Q: Which surface of the target does this antibody Fv cover? The target is a tetratricopeptide repeat protein from a Gammaproteobacteria bacterium.

Target sequence: MANINSLTRMLERGQDSALLRFGLACAYLKEKPQDYQASLIQHLEQCLHLDPNYTAAYTMLAKAQIDQEAVSDAKRTLTAGIARASAQKDLQAEKTMAVFLKRISH

Starting Fv: VH: QVQLQETGGGLVQPGASMKLSCKASGFSMNYYLIYWVRQRPGQGLEWVAWILFRYGQTDYNDKVKGRATITRDTSSNTAYLQMSSLTSEDTAVYYCARKGGALDYWGQGTTVTVSS VL: DIVLTQTPLTLPVSPGQRATISCRASQSKGRNNKSKIQWYQQKPGQPPKLLVYWASNLYSGVPARFSGSGSGTDFTLTIHPVEPEDFATYFCQQQFLVLLTFGGGTKLEIK

Computed backbone of the complex, before any changes:
């Protein structure tokens, strides 16, 4: 299982990719080093910059933003994710994100 | 085949309100973010508002927040932008655009001129 | 906070030549070093028209003489060879999720 250190070394070698950024996000969420939340969000944001169609990253990012009480950011994340899931005909991801968006919208 | 058509522009007085329409044909707005983007005379482009058409989620540029409302009519495949308290800073061509991976289809624009 | 700076503001070229238009994102935090940029063409009295999305993907129906490249904070649109119908204003645009920022534009003029 890849850990933060091994994935960070790949990143430092210039191998930045959406897959690597998502792997880093997953590693941060699993290991939870002190103050990991900013790094988790940063890697997920970069994942979506590199591949806006990375459907799994939208839900994880929105959850991380809600955990940091950044509700406006989470709404933007879910809105973008719903649009991309719809364009890719990923009905399951679209419905999951739409339920999440409705729950946090008032 | 895919088309967006804006209507509702014209000459308005400062402090008045306007309501612009964007009707789509050849695709369903339900699968897209729909943006209103404006261009002031001799200037660049600036987003005004967007709506996630199927679900009704919206947001606004800070310059218009509090005086702009974007709405939709799903049965007519039409989005609307309503703005109040207009000033000369709101004089622009107003476009609606569909966002797929990018803003891939734009309407012809409708011109709003705010003058006293 | 992203600022897009386009250079040059005006680019005189002759038909048949190569035109290169630059777009730089000024925000230097890690989020921007892998930004995806769109390019639009606008002729007087017309709406913008998508040419390139996500830095280098040519939109359907756009002639192959247009190409986009770049990564991080520095992006270019290249037109080669320039045709008479290419004289127009070009805008770069960055998007992050639903947030859009446009560059100030580059006017391609006949030399």
């Amino acid at each position: 299982m890849a850990n933060i250190n091994s994935l960070t070394r790949m990143l430092e070698r210039g191998q930045d990719s959406a897959l690597l950024r998502f792997g880093l996000a997953c590693a941060y969420l699993k290991e939870k080093p002190q103050d990991y939340q900013a790094s988790l969000i940063q890697h997920l944001e970069q994942c979506l910059h590199l591949d806006p169609n990375y459907t799994a990253a939208y839900t994880m990012l929105a959850k991380a933003q809600i955990d940091q009480e950044a509700v406006s950011d989470a709404k933007r994340t879910l809105t973008a994710g719903i649009a991309r899931a719809s364009a890719q005909k990923d009905l399951q991801a679209e419905k999951t994100m739409a339920v999440f968006l409705k729950r946090i919208s008032h | 085949q895919v088309q967006l058509q804006e209507t509702g522009g014209g000459l308005v007085q400062p402090g008045a309100s306007m309501k612009l329409s964007c009707k789509a044909s050849g695709f369903s707005m339900n699968y897209y973010l729909i943006y209103w983007v404006r261009q002031r005379p001799g200037q660049g482009l600036e987003w005004v508002a967007w709506i996630l058409f199927r679900y009704g989620q919206t947001d606004y540029n800070d310059k218009v927040k509090g005086r702009a409302t974007i709405t939709r009519d799903t049965s007519s495949n039409t989005a609307y932008l309503q703005m109040s308290s207009l000033t000369s800073e709101d004089t622009a061509v107003y476009y609606c655009a569909r966002k797929g991976g990018a803003l891939d289809y734009w309407g012809q624009g409708t011109t709003v001129t705010v003058s006293s | 906070d992203i600022v897009l700076t386009q250079t040059p503001l005006t680019l005189p070229v002759s038909p048949g030549q190569r035109a290169t238009i630059s777009c730089r994102a000024s925000q230097s935090k890690g989020r921007n070093n892998k930004s995806k940029i769109q390019w639009y063409q606008q002729k007087p009295g017309q709406p913008p028209k998508l040419l390139v999305y996500w830095a280098s993907n040519l939109y359907s129906g756009v002639p192959a003489r247009f190409s986009g490249s770049g990564s991080g904070t520095d992006f270019t649109l290249t037109i080669h060879p320039v045709e008479p119908e290419d004289f127009a204003t070009y805008f770069c645009q960055q998007q992050f999720l639903v947030l859009l920022t446009f560059g100030g534009g580059t006017k391609l003029e006949i030399k």

A: It covers a mostly helical surface. The heavy chain (HC) lies over Thr79, Ile82 and Ala83 and reaches Glu94 and Ser105. The light chain (LC) meets the stretches from Glu45 to Pro52 and from Arg76 to Ala80. Binder residues carry HC or LC and are numbered sequentially along each chain; unlabelled residues are the target's. All structures and outcomes here are computed predictions, and none is a measurement.

Q: Each trial is compared with the baseline, the best design so far. Is HC L33K likely to gain or lose affinity?

A: It is likely to lose a great deal. HC Leu33, in CDR-H1, rests against Thr79 and Ala83. The lysine variant has no reliably modelled placement, so its contacts are unknown, but burying a charge against these small, neutral residues is plausibly costly.

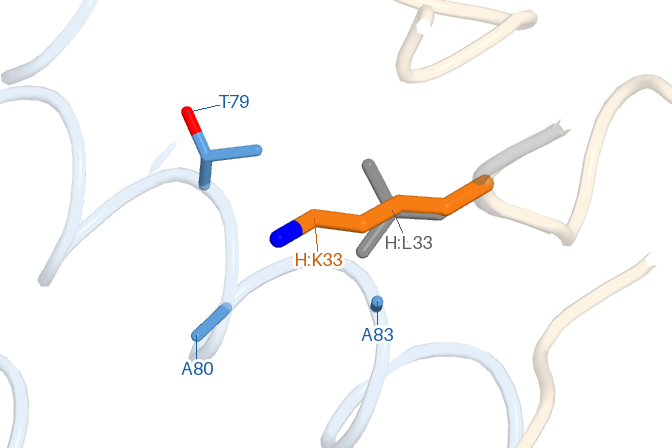
HC L33K is overlaid on the earlier pose, with the old side chain gray, the new one orange, and target Thr79, Ala80 and Ala83 blue. The close-ups each come from a single predicted structure, whose polar contacts are dashed; only those that persist from model to model count as bonds in the text.

Q: Does LC G30F give better affinity than the baseline?

A: No, predicted affinity is about equal. Neither glycine nor phenylalanine at this CDR-L1 position keeps a consistent contact with the target. Elsewhere, HC Leu33 loses Thr79 and HC Gln57 loses its hydrogen bond to Ser105, without evident cost. The baseline stays.

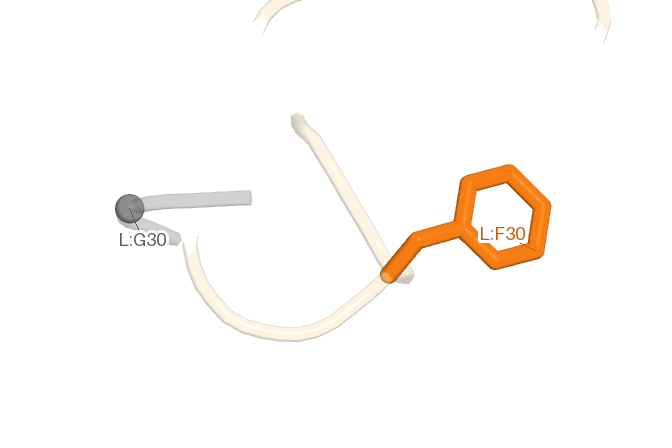
LC G30F is shown with the old binder overlaid on the new pose and no target residue near enough to draw.

Q: What happens to affinity when HC Q57E and LC K36L are introduced together?

A: Predicted affinity rises sharply, and both mutations enter the baseline. In CDR-L1, LC Lys36 lies against His49, whereas leucine covers both His49 and Pro52, rings that may suit a nonpolar neighbour. In CDR-H2, HC Gln57 contacts Leu101 and hydrogen-bonds to Ser105, while glutamate only grazes those two, Lys75 and Thr79. The leucine offers a tempting explanation, but this trial cannot divide the credit.

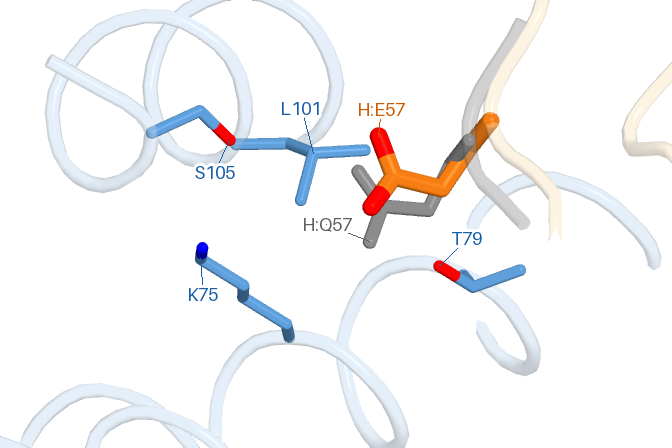
HC Q57E is shown with target Lys75, Thr79, Leu101 and Ser105.

Q: Can the HC R54K variant out-bind the baseline?

A: No, it ties in the predictions and is not kept. Arginine and lysine both form a salt bridge from CDR-H2 to Glu94, so either positive side chain seems adequate. A hydrogen bond from LC Lys34 to Gln46 disappears with no apparent penalty.

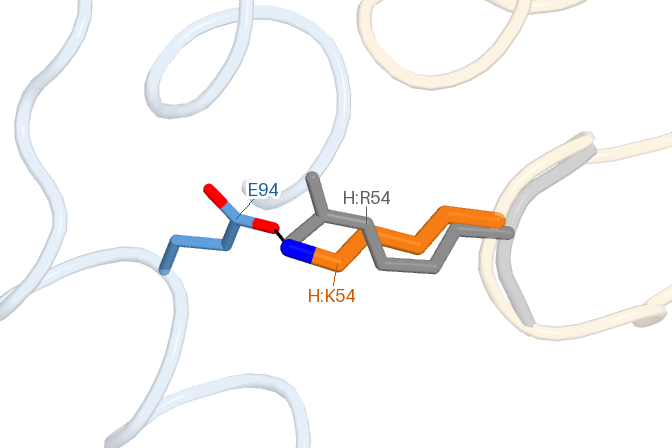
HC R54K is shown with target Glu94.

Q: Do HC G101A and LC L36R together make the Fv bind better?

A: No, it is predicted to bind far worse. HC position 101, in CDR-H3, only brushes Arg84 as either glycine or alanine. LC Arg36 keeps the leucine's contact with Pro52 but gives up His49. LC Trp54 also comes away from Arg84, and the Gln46 hydrogen bond goes. A long, charged side chain may fit this patch poorly, though the alanine could share the blame.

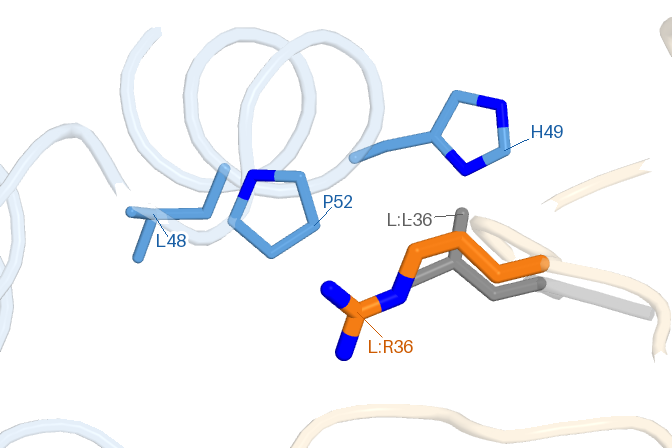
LC L36R is shown with target Leu48, His49 and Pro52.

Q: Rank HC Y31K against the baseline: which binds more strongly?

A: Neither; they look equivalent in the predictions. HC Tyr31, in CDR-H1, leans on Ser86, which lysine hardly reaches, and the Gln46 hydrogen bond is again lost. The ring's contact seems to contribute little, but tyrosine stays.

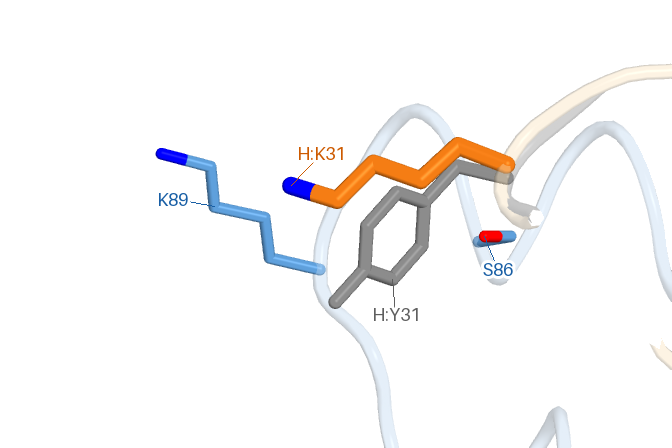
HC Y31K is shown with target Ser86 and Lys89.

Q: Is LC S35Y likely to gain or lose affinity?

A: Likely neither; affinity is expected to hold. LC Ser35, in CDR-L1, makes a backbone hydrogen bond to His49, while tyrosine has only a glancing contact there. The larger side chain finds no substantial new packing and is not carried forward.

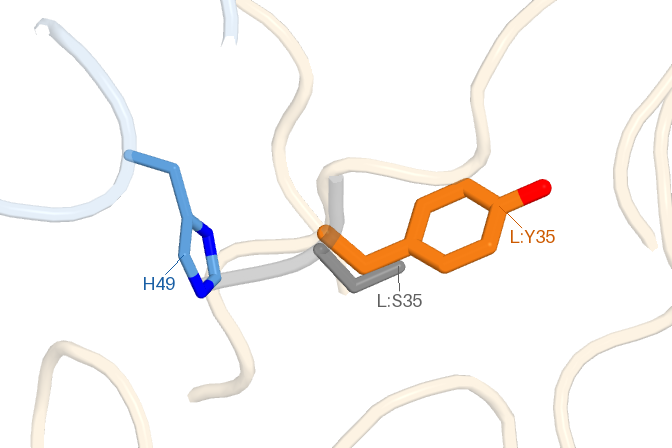
LC S35Y is shown with target His49.

Q: Does HC N30L with LC L36G give better affinity than the baseline?

A: No, predicted affinity is much poorer. HC position 30, in CDR-H1, has no stable target contact either way. LC Gly36 loses Pro52 and only skims His49, probably leaving empty the space that leucine fills. The Gln46 hydrogen bond and the contact of LC Trp54 with Arg84 also go. Gains by HC Leu52 on Ala83 and LC Leu97 on Tyr58 do not compensate. The two mutations' effects are not separated.

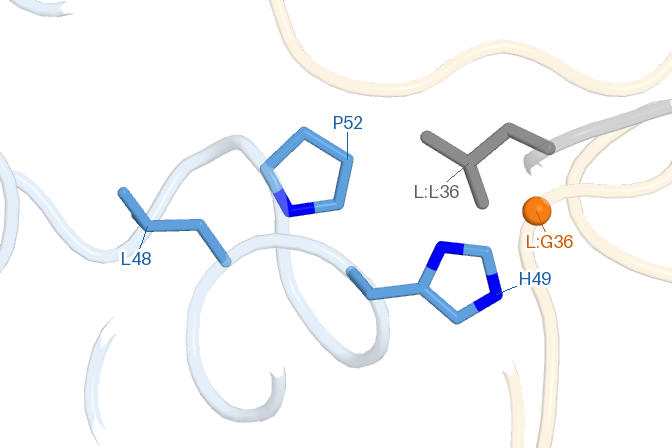
LC L36G is shown with target Leu48, His49 and Pro52.

Q: What happens to affinity with LC L36E alone?

A: Computed affinity falls. Glutamate makes only faint contact with His49 and Pro52, where leucine sits against both. The Gln46 bond and the contact of LC Trp54 with Arg84 are lost, although LC Phe96 gains His49 and LC Leu97 gains Tyr58. As a single mutation, this points to LC position 36 itself, and suggests that the patch prefers nonpolar packing to a carboxylate.

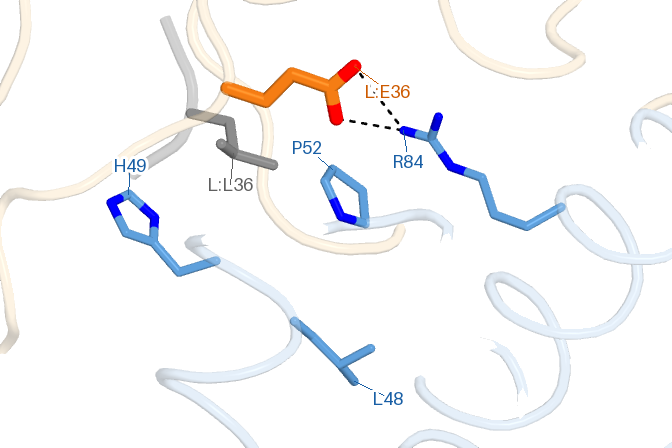
LC L36E is shown with target Leu48, His49, Pro52 and Arg84.

Q: Can a variant with HC Y31T and LC L36Y out-bind the baseline?

A: No, it is predicted to fall short. HC Thr31 retains little of the tyrosine's contact with Ser86. LC Tyr36 keeps His49 and adds a hydrogen bond to the Leu48 backbone, but loses Pro52; the Gln46 bond goes too. Since HC position 31 tolerates lysine, a poorer fit of the ring at LC position 36 is the likelier cause, though unproven.

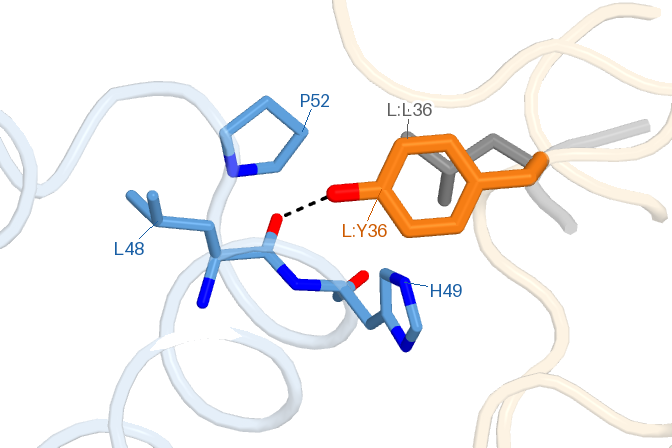
LC L36Y is shown with target Leu48, His49 and Pro52.

Q: Does LC A55D make the Fv bind better?

A: Yes, predicted binding goes up, and the mutation joins the baseline. LC Ala55, in CDR-L2, has no lasting target contact, while aspartate just reaches His49. A polar interaction between carboxylate and histidine is conceivable, but so light a contact does not fully explain the gain.

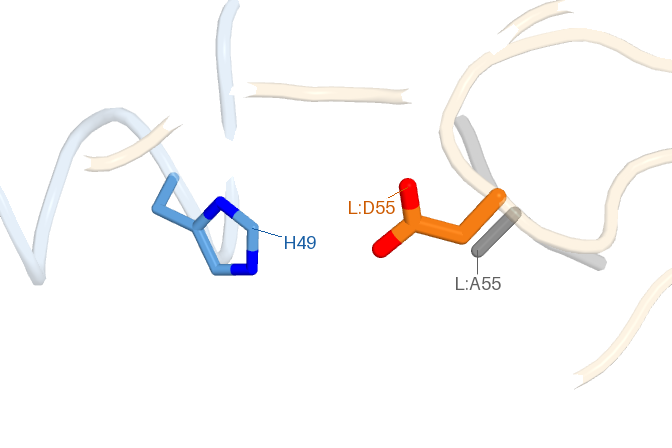
LC A55D is shown with target His49.

Q: Which binds more strongly, HC L52P or the baseline?

A: The baseline, by a wide predicted margin. HC Leu52, in CDR-H2, nestles against Thr79 and Ile82. The proline variant cannot be placed on the target with confidence. Proline offers less nonpolar reach and constrains the backbone, so it may cost both the packing and the loop's shape.

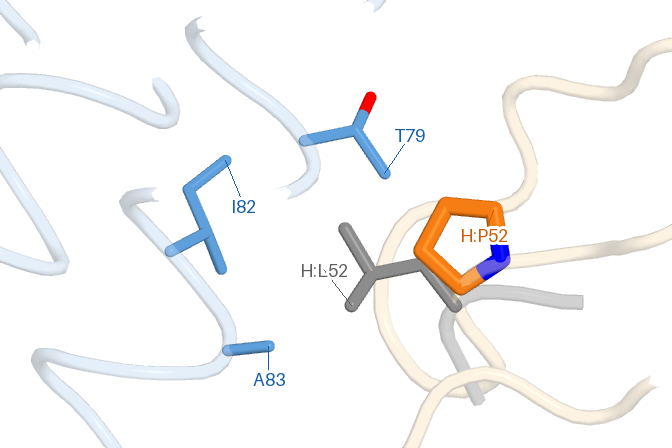
HC L52P is shown with target Thr79, Ile82 and Ala83.

Q: Is LC L97S likely to gain or lose affinity?

A: A large loss is predicted. LC Leu97, in CDR-L3, lies against Thr77 and Ala80. No dependable arrangement of the complex emerges with serine, which is presumably too small and polar to cover that part of the helix.

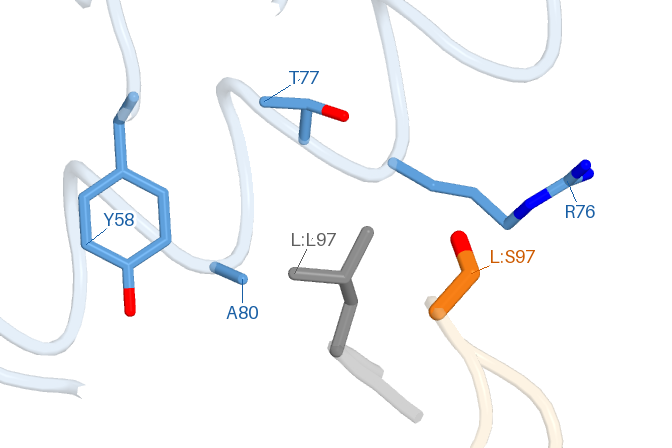
LC L97S is overlaid on the earlier pose with target Tyr58, Arg76, Thr77 and Ala80.

Q: Does LC W54F with LC V98I give better affinity than the baseline?

A: No, modelled affinity is far poorer. LC Trp54, in CDR-L2, spans Pro52 and Arg84, but the smaller phenylalanine holds only Pro52. LC Val98, in CDR-L3, meets Arg76, Thr79 and Ala80, and isoleucine drops Thr79. HC Leu33 picks up Thr79, while LC Arg31 loses a salt bridge to Asp73. Both mutations preserve hydrophobic character, so shape appears to matter at one or both sites.

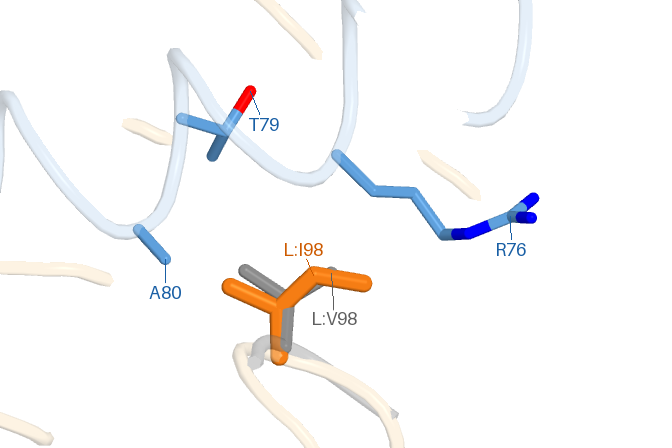
LC V98I is shown with target Arg76, Thr79 and Ala80.

Q: What happens to affinity when HC Y31R is introduced?

A: Predicted affinity holds steady, so the baseline stands. HC Tyr31 now only brushes Ala83 and Ser86, and arginine hydrogen-bonds to the Ser86 backbone. HC Leu33 gains Thr79 and HC Glu57 bonds to Ser105, but the bridge from LC Arg31 to Asp73 is lost. These changes may cancel, or each may count for little.

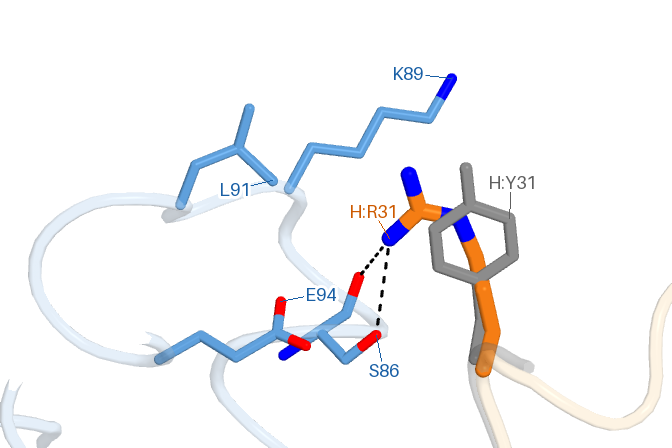
HC Y31R is shown with target Ser86, Lys89, Leu91 and Glu94.

Q: Can a variant with LC F96H and LC V98L out-bind the baseline?

A: No, its computed binding is weaker. In CDR-L3, LC Phe96 grazes Glu45, and histidine keeps no regular contact. LC Leu98 retains the valine's Thr79 and Ala80 but loses Arg76, while neighbouring LC Leu97 comes off Thr77 and Ala80. The pair seems to disturb how the loop sits on the helix, and either mutation could be responsible.

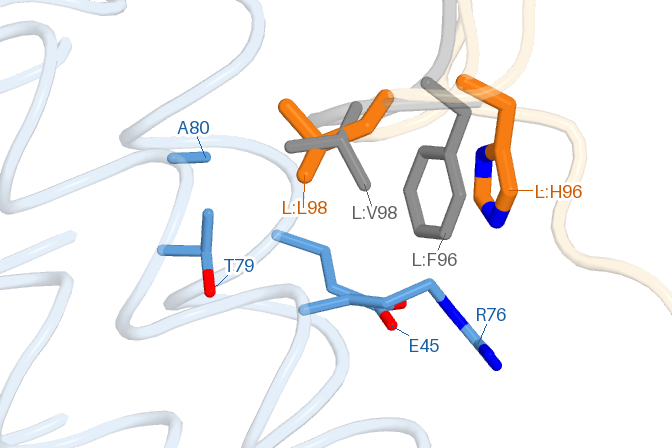
LC V98L and LC F96H are shown with target Glu45, Arg76, Thr79 and Ala80.

Q: Do HC L52N and LC V98D together make the Fv bind better?

A: No, it is expected to bind far worse. HC Leu52 contacts Thr79 and Ile82, and LC Val98 contacts Arg76, Thr79 and Ala80. The variant's placement is too uncertain to assign new contacts, including any pairing of aspartate with Arg76. Polar groups probably shed water at a cost against this largely nonpolar patch, though neither mutation is tested alone.

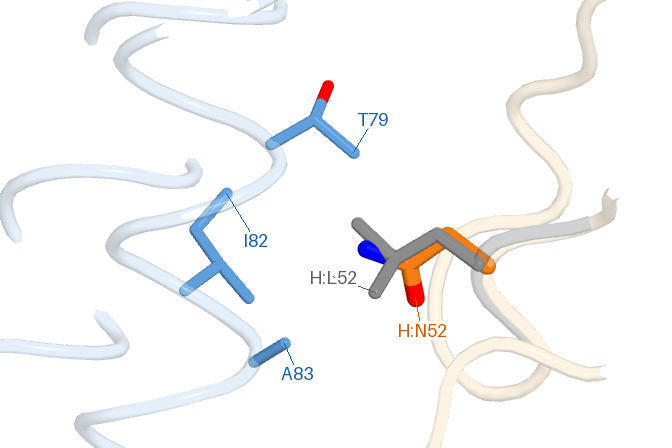
HC L52N is overlaid on the earlier pose with target Thr79, Ile82 and Ala83.

Q: Rank HC Y31K against the present baseline: which binds more strongly?

A: Neither; the predictions again put them level, and tyrosine stays. It lightly contacts Ala83 and Ser86, and lysine just reaches Ser86, consistent with a tolerant position at the rim of the interface.

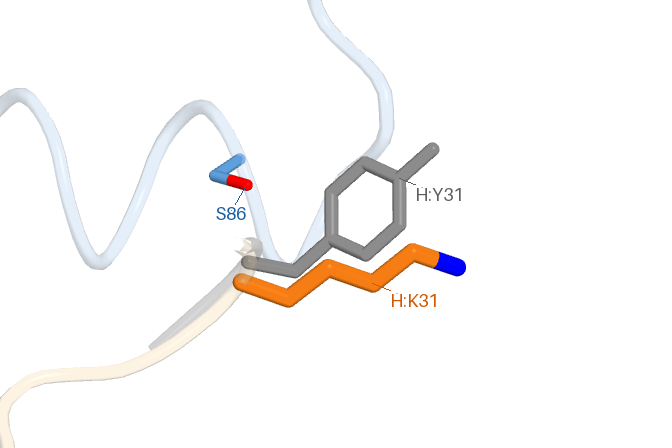
HC Y31K is shown with target Ser86.

Q: Which design comes out best overall?

A: The one carrying HC Q57E, LC K36L and LC A55D. It is predicted to bind far better than the start, with a confidently modelled interface.

Its sequence: VH: QVQLQETGGGLVQPGASMKLSCKASGFSMNYYLIYWVRQRPGQGLEWVAWILFRYGETDYNDKVKGRATITRDTSSNTAYLQMSSLTSEDTAVYYCARKGGALDYWGQGTTVTVSS VL: DIVLTQTPLTLPVSPGQRATISCRASQSKGRNNKSLIQWYQQKPGQPPKLLVYWDSNLYSGVPARFSGSGSGTDFTLTIHPVEPEDFATYFCQQQFLVLLTFGGGTKLEIK

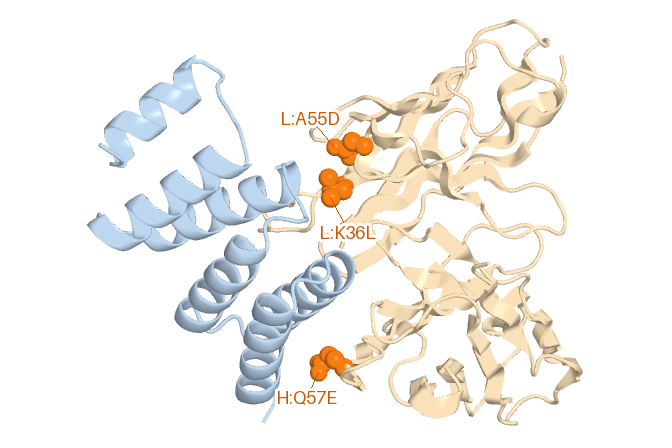
The whole final complex shows the target in pale blue and the binder in pale orange, with HC Q57E, LC K36L and LC A55D as orange spheres.

Q: What does this target want from a binder?

A: The predictions favor aliphatic side chains along the helix from Arg76 to Ala83, supplied by HC Leu33, HC Leu52, LC Leu97 and LC Val98. At His49 and Pro52 they favor LC Leu36, with LC Asp55 nearby and LC Trp54 reaching across to Arg84. Arginine or lysine at HC position 54 pairs with Glu94. HC Glu57 rests on Leu101 in the final model, but its own contribution is unresolved.

They disfavor lysine at HC position 33, proline at HC position 52, serine at LC position 97 and glutamate at LC position 36. Arginine, glycine and tyrosine at that last site, and every replacement tried for LC Val98, also fare worse, though only paired mutations test them. Changes confined to HC position 31 or LC positions 30 and 35 make little predicted difference, even when one adds a hydrogen bond.